Q: How does a binder grip a surface where exposed aromatic and aliphatic side chains lie among charges of both signs? That is the problem posed by this site on a DUF1798 family protein from Jeotgalibacillus.

The target sequence is: MKPDMILKQTNQLIDITKQADQEYNNRRETKDKGDFYTEVKPFANHAHSILAEWKDAASDYLINQPKKNIHQNQIAATAENIELIVVQCFFPETSYKRFKSYIQSSLYVLEQLSTILKGH

The starting 66-residue minibinder is: HSRRIELVREVLRKYLPEKEWPYYEPYIIELIEAFDDDDDDDDDDDDRDSKIVDKARVLAYRLSNQ

Predicted structure:
């Protein structure tokens, strides 16, 4: 995959992570769970389709172009976190501390990768 | 433990068709075994229950796509 496409997908994942953060905040306020088939699945499926390509491509990029501040291990961990985030954000019962930790660590890696790919 | 297995079953019953239950049972056991092997969880049993429920919802999502 070309670096321009990895950058595009990285930015899409930033947007998805921010959308999930806002969804969680809204659900915490309203106390209403998301509908599993009309809300949870479409959002999670969209994220998963991007993650499936991005995970391998971003990892391969960092293996072939080593960087000081980011490592391919962080890509796999971020993909795993986002898979949790996009489901859990629809449930106000999700642990606040754990969810916000997943948001924070995911955005850190995604923003660092976006900056690296822009300077390419 | 059987209590955490029932928590996971309760979550899956909300979202997945009952007719496919024998198919889901091995995945429930796999989740519990992986969860019980994780020693870096919080000491509080209530927090561990919250964590397994969070994971069960993700499992329900994954199974709904099969």
């Amino acid at each position: 995959m070309k670096p321009d496409m990895i950058l595009k997908q990285t930015n899409q994942l930033i947007d998805i992570t921010k959308q999930a953060d806002q969804e969680y905040n809204n659900r915490r306020e309203t106390k209403d769970k998301g509908d599993f088939y009309t809300e949870v699945k479409p959002f999670a499926n969209h994220a998963h389709s991007i993650l499936a390509e991005w995970k391998d491509a971003a990892s391969d990029y960092l293996i072939n172009q080593p960087k000081k501040n980011i490592h391919q291990n962080q890509i796999a961990a971020t993909a795993e976190n986002i898979e949790l985030i996009v489901v859990q954000c629809f449930f106000p019962e999700t642990s606040y501390k754990r969810f916000k930790s997943y948001i924070q660590s995911s955005l850190y890696v995604l923003e660092q990768l976006s900056t690296i790919l822009k300077g390419h | 433990h059987s209590r955490r297995i029932e928590l996971v079953r309760e979550v899956l019953r909300k979202y997945l068709p009952e007719k496919e239950w024998p198919y889901y049972e091995p995945y429930i056991i796999e989740l519990i075994e992986a969860f019980d092997d994780d020693d870096d969880d919080d000491d509080d049993d209530d927090d561990r229950d919250s964590k397994i429920v969070d994971k069960a919802r993700v499992l329900a999502y994954r199974l709904s796509n099969q």

A: It has to cover the greasy patches while giving nearby charges a partner or access to water. All structures and binding outcomes here are computed, and none has been measured.

Q: Starting from that binder, is changing Tyr15 to Asp, Asp42 to Ala, Arg57 to Trp and Val58 to Tyr predicted to be deleterious?

A: Yes, severely, so the start remains the running best. Originally, Tyr15 rests on the target's Phe36, and the binder's third helix sets Arg57 against the target's Phe91 and Val58 against its Leu84 and Val87. Asp42, in a loop, has no lasting contact. The variant has no reliable placement, and no single change can be blamed.

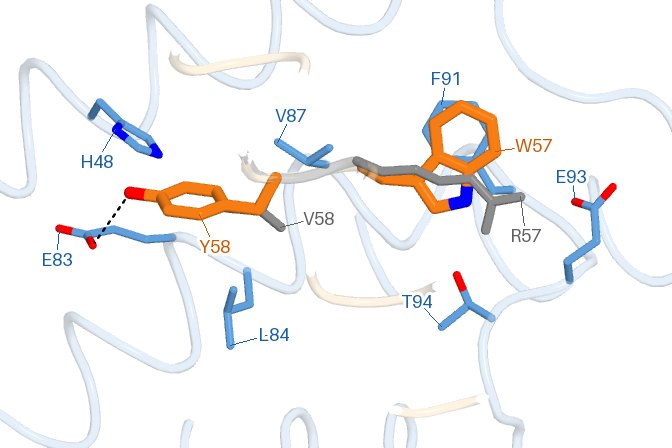
Val58 to Tyr and Arg57 to Trp near the target's Leu84, Val87 and Phe91, with old side chains gray, new ones orange and target residues blue. These views use one predicted model apiece and draw its polar contacts as dashes; the text goes by what most predictions agree on, which may be fewer bonds.

Q: With Tyr15 to Lys, Asp47 to Arg, Arg62 to Leu and Asn65 to Val, is modelled binding stronger or weaker?

A: Much weaker, with no dependable binding position. Asp47 and Arg62 had formed salt bridges to the target's Arg98 and Glu83, and Asn65 had hydrogen-bonded to its Lys41 and Asn45. The replacements suit none of those pairings, though losing the Tyr15 ring may also matter.

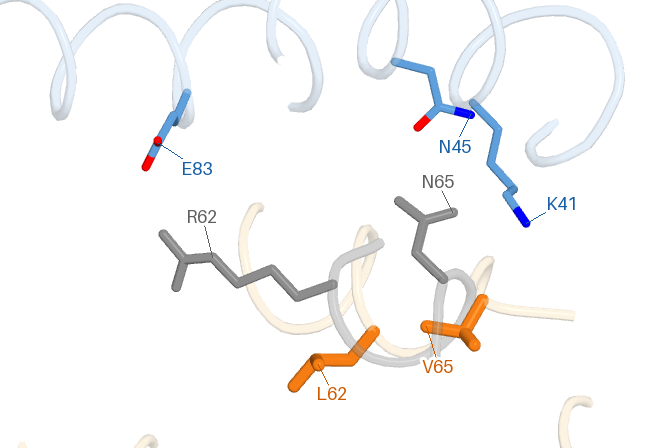
Asn65 to Val and Arg62 to Leu, overlaid on the earlier pose, beside the target's Lys41, Asn45 and Glu83.

Q: Is the binder improved by Glu30 to Lys and Tyr61 to Trp?

A: It appears so in the predictions, and this becomes the running best. Trp61, in the third helix, keeps tyrosine's contacts with the target's Lys41, Ala44 and Val87 and a hydrogen bond to its Asn45. It gives up bonds to the target backbone but reaches Phe36, His48 and Glu83 there. The broader ring probably fills this patch better, since position 30 stays off the interface, though neither change is tested alone.

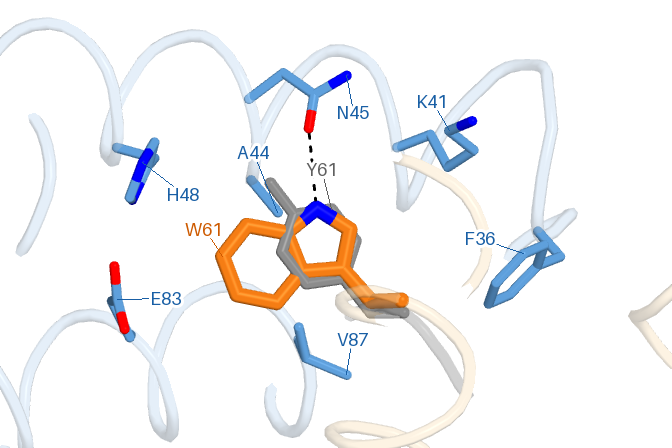
Tyr61 to Trp among the target's Phe36, Lys41, Ala44, Asn45, His48 and Val87.

Q: Characterise the computed outcome of Val58 to Tyr, Ala60 to Met, Trp61 to Thr and Ser64 to Asp.

A: Greatly impaired binding, with no credible pose. Threonine cannot span the tryptophan's patch, while larger groups replace Val58 and two small residues, Ala60 and Ser64, that lay against the target's Phe36. Lost coverage and crowding could both contribute.

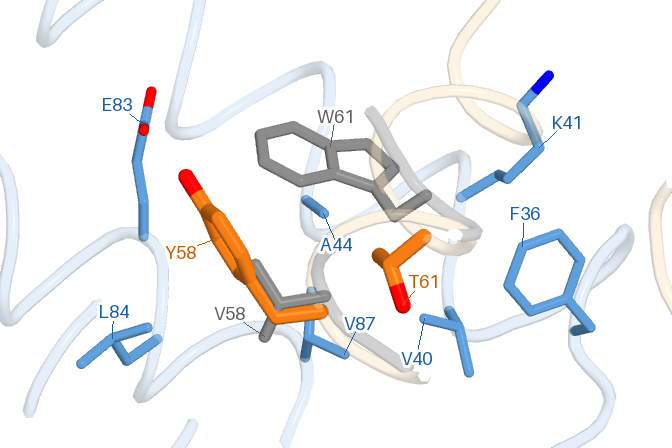
Trp61 to Thr and Val58 to Tyr, superimposed on the earlier pose, with the target's Phe36, Ala44, Leu84 and Val87.

Q: Should Ser64 to Asn be avoided?

A: Yes, predicted binding drops sharply. Near the end of the third helix, serine touches the target's Phe36 and hydrogen-bonds to its Lys41 through both backbone and side chain. Asparagine keeps all but the backbone bond. Its extra bulk may prevent close seating, though the contacts only partly explain so large a loss.

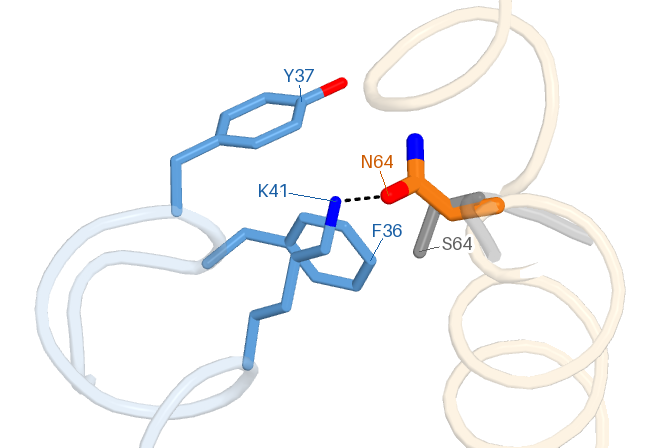
Ser64 to Asn beside the target's Phe36, Tyr37 and Lys41.

Q: Are Lys51 to Leu and Val58 to Phe expected to harm binding?

A: Yes, they are deleterious in the model. Leucine lies against the target's Arg98 as lysine did, but phenylalanine trades the target's Val87 for its Glu83, keeping Leu84. The binder's Asp54 and Trp61 also lose contacts, suggesting that the ring disturbs the helix's fit.

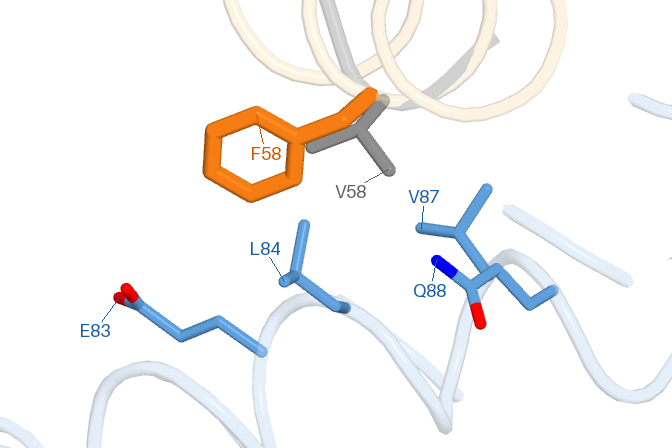
Val58 to Phe near the target's Glu83, Leu84 and Val87.

Q: Do Lys51 to Asp and Asn65 to Asp make predicted binding stronger or weaker?

A: Neither; it is about equal, and the running best stays. Asp51 gains a salt bridge to the target's Arg98, and Arg62 gains one to its Glu80. Asp65, however, only grazes the target's Lys41 and loses asparagine's hydrogen bonds. Gains and losses may cancel.

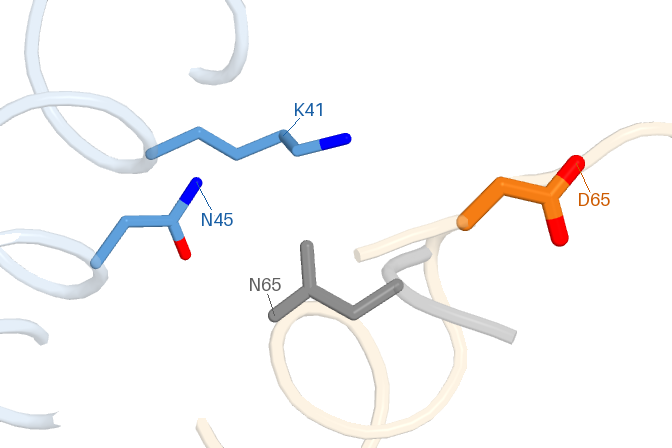
Asn65 to Asp beside the target's Lys41 and Asn45.

Q: Do Ser50 to Glu, Asp54 to Phe, Trp61 to Asn and Arg62 to Leu improve the binder?

A: It appears not; modelled binding worsens greatly and the pose becomes uncertain. Ser50 had bonded to the backbone of the target's Glu93, while Asp54 and Arg62 paired with its Arg98 and Glu83. Removing those charges along with the large ring plausibly strips away too much support.

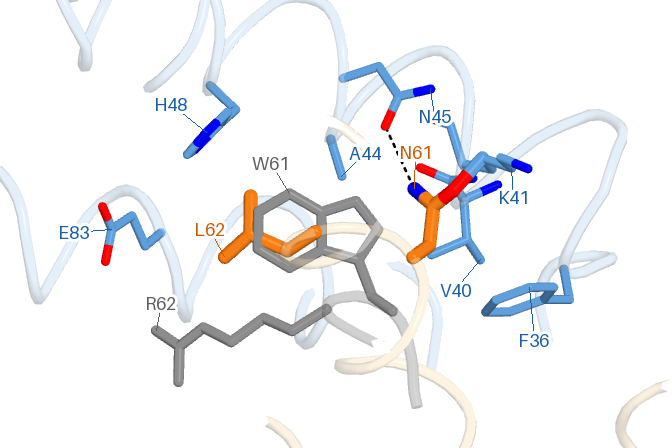
Trp61 to Asn and Arg62 to Leu near the target's Lys41, Asn45, His48 and Glu83.

Q: What is the predicted outcome of Arg57 to Met?

A: Impaired binding. Arginine touches the target's Phe91 but sits near its positively charged Lys33. Methionine removes that repulsion and adds contacts with the target's Phe36, Val87 and Gln88, yet Asp54 loses its hold on the target's Thr94. More nonpolar contact need not mean a better overall fit.

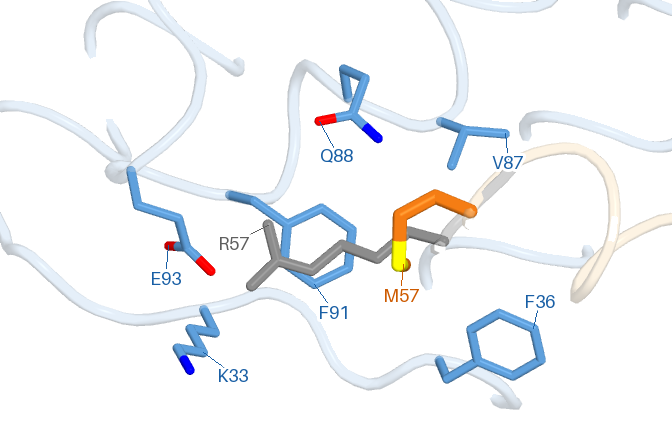
Arg57 to Met among the target's Lys33, Phe36, Val87 and Phe91.

Q: Is Val58 to Ala a change to avoid?

A: Yes, computed binding falls steeply, and no trustworthy pose remains. Valine's branched side chain covers the target's Leu84 and Val87. Alanine is probably too short to bury them.

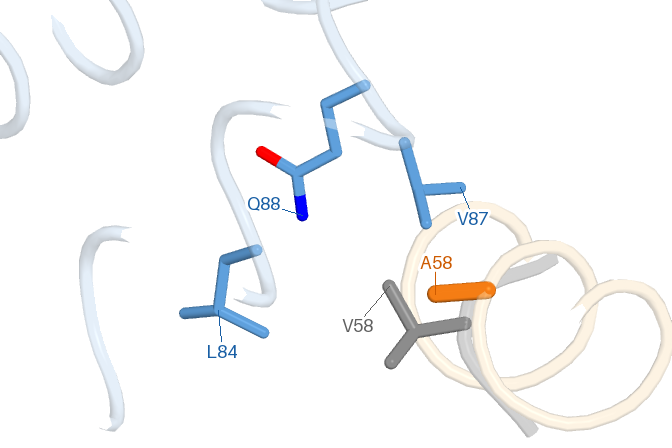
Val58 to Ala, placed on the earlier pose, facing the target's Leu84, Val87 and Gln88.

Q: Is Arg57 to Tyr deleterious?

A: Yes, it is predicted to be. Tyrosine keeps contact with the target's Phe91 and hydrogen-bonds to its Glu93, but Trp61 loses touch with its Glu83. A neutral ring may suit this charged loop less well than a flexible, positive side chain.

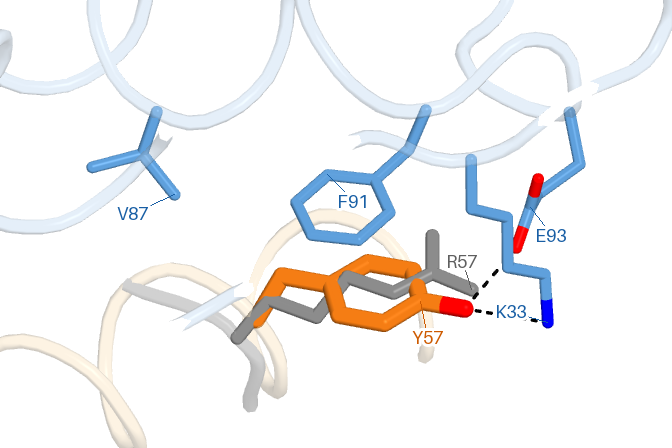
Arg57 to Tyr near the target's Lys33, Phe91 and Glu93.

Q: Stronger or weaker in the model: Val58 to Glu with Ala60 to Leu?

A: Far weaker, without a convincing placement. Glutamate would bring charge onto the target's Leu84 and Val87, and leucine could crowd its Phe36, where alanine fitted. Either might be responsible.

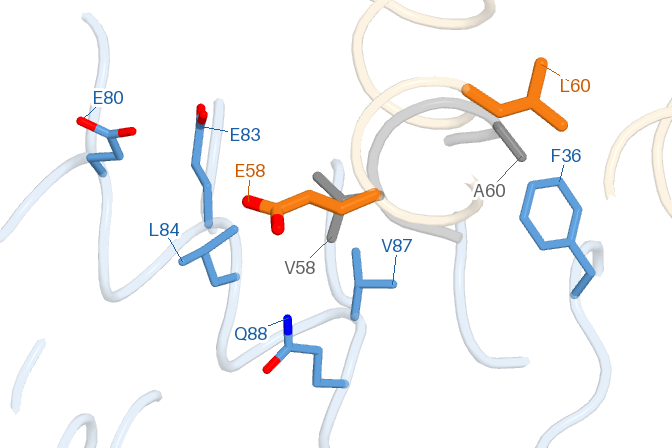
Val58 to Glu and Ala60 to Leu, mapped onto the earlier pose, with the target's Phe36, Leu84 and Val87.

Q: Is the binder improved by His1 to Ser, Glu20 to Lys, Tyr23 to Glu and Arg57 to Lys?

A: It appears so computationally, and all four enter the running best. Of these, only position 57 steadily touches the target. Lysine retains the target's Phe91, escapes the repulsion from its Lys33 and forms a salt bridge with its Glu93. That may outweigh Asp54 losing the target's Thr94 and Ser64 losing a hydrogen bond, although the remote changes could contribute.

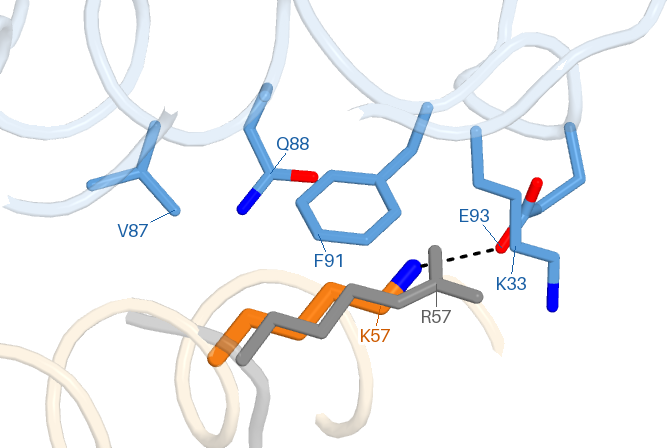
Arg57 to Lys near the target's Lys33, Phe91 and Glu93.

Q: Characterise the modelled effect of Lys57 to Met.

A: Impaired binding. Methionine touches the target's Phe36 and Phe91, and Ser64 regains its hydrogen bond, but the salt bridge to the target's Glu93 disappears. This single change supports a role for the positive charge.

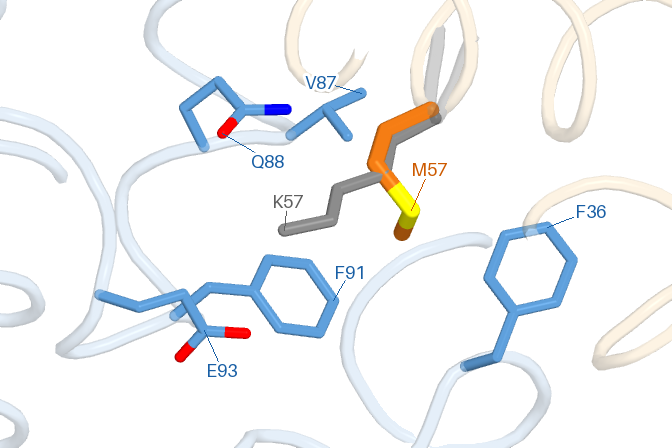
Lys57 to Met beside the target's Phe36, Phe91 and Glu93.

Q: Should Tyr15 to Arg be avoided?

A: Yes, expected binding declines. In the first helix, arginine preserves both the contact with the target's Phe36 and the backbone hydrogen bond to its Tyr37. The contacts do not explain the loss; perhaps a ring simply fits Phe36 better.

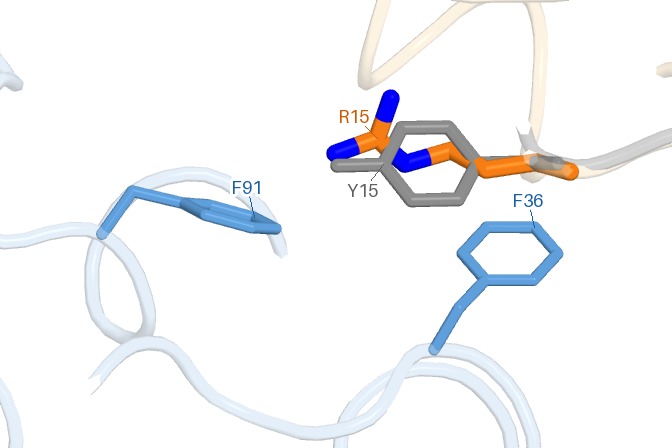
Tyr15 to Arg with the target's Phe36 and Phe91.

Q: Are Lys57 to Gly, Val58 to His, Trp61 to Arg and Ser64 to Thr deleterious together?

A: Yes, heavily so in the prediction. The binder adopts a different pose in which none of these positions keeps a steady contact. Its former hold on the target's Glu93, Leu84, Val87 and Lys41 is probably undermined at several points at once.

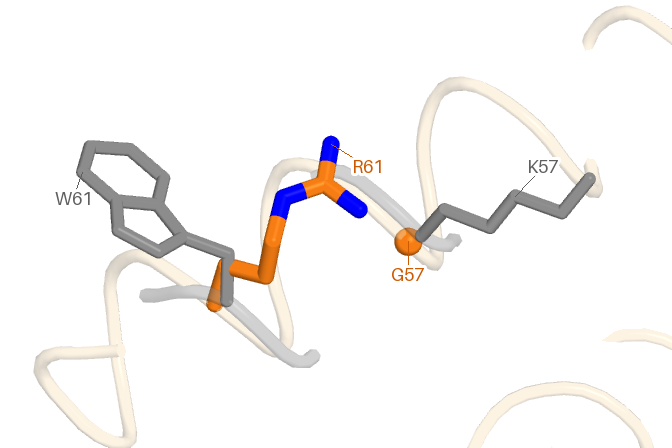
Trp61 to Arg and Lys57 to Gly, with the old binder overlaid on the new pose and no target residue near enough to draw.

Q: Does Lys55 to Asp give stronger or weaker predicted binding?

A: Stronger, and it joins the running best. Lysine at this third-helix position had no stable partner, whereas aspartate accepts a hydrogen bond from the target's Gln88. Val58 now also touches that glutamine, and Asp54 reaches the target's Thr94 and Ser95 backbone, suggesting that the helix settles more snugly.

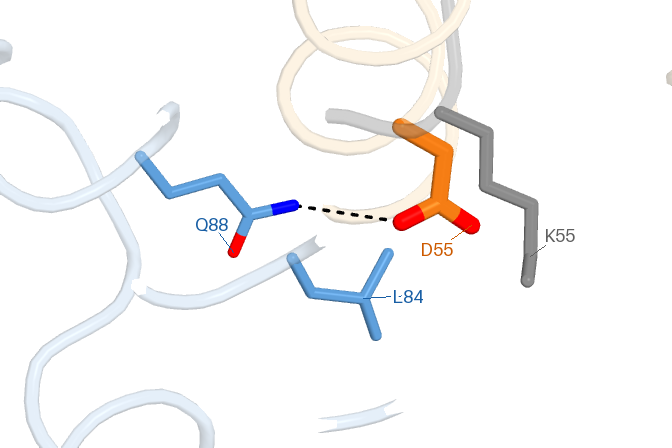
Lys55 to Asp beside the target's Leu84 and Gln88.

Q: Do Asp55 to Trp and Lys57 to Ile improve the binder?

A: It appears not; computed binding is much worse. Tryptophan touches the target's Leu84 and isoleucine its Phe91, but the bonds to its Gln88 and Glu93 vanish. Ser50 and Arg62 also lose links to the target's Arg98 and Glu80. The greasy replacements apparently cannot make up for those polar pairings.

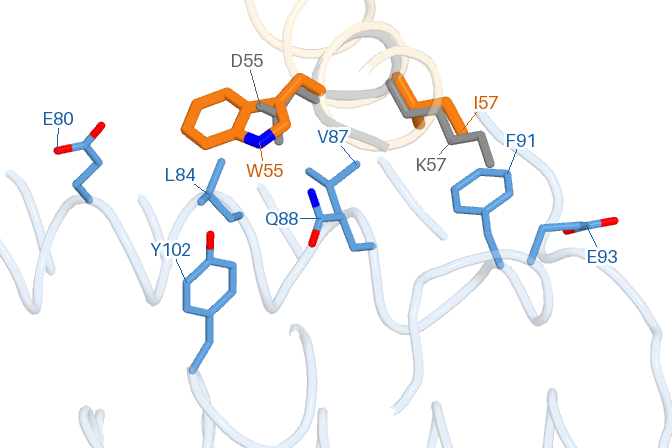
Lys57 to Ile and Asp55 to Trp near the target's Leu84, Gln88, Phe91 and Glu93.

Q: Which design comes out best overall?

A: The one carrying His1 to Ser, Glu20 to Lys, Tyr23 to Glu, Glu30 to Lys, Lys55 to Asp, Arg57 to Lys and Tyr61 to Trp. It is predicted to bind far better than the start, with a confidently modelled interface.

Its sequence is: SSRRIELVREVLRKYLPEKKWPEYEPYIIKLIEAFDDDDDDDDDDDDRDSKIVDDAKVLAWRLSNQ

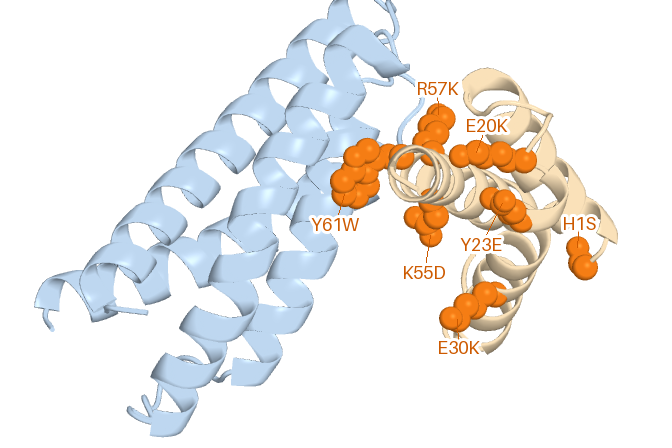
The whole final complex, with the target pale blue, the binder pale orange and side chains that differ from the start as orange spheres.

Q: What does this target want from a binder?

A: The predictions favor a helix with a closely fitted nonpolar centre: broad Trp61 between the target's Phe36, His48 and Val87, and medium-sized Val58 on its Leu84 and Val87. Small Ser64 suits the target's Lys41, while Tyr15 and Ala60 cover its Phe36.

Around that centre, they favor matched polar partners: Asp55 for the target's Gln88 and Lys57 for its Glu93. The best design also retains Asp47 and Asp54 for the target's Arg98, Arg62 for its Glu80 and Glu83, and Asn65 for its Lys41 and Asn45, though none of these is tested alone.

They disfavor shrinking Val58, enlarging Ser64, replacing the Tyr15 ring or removing the charge at binder position 57. Variants that put bulk or charge at 58, or give up the ring at 61, also fare poorly, though always alongside other changes.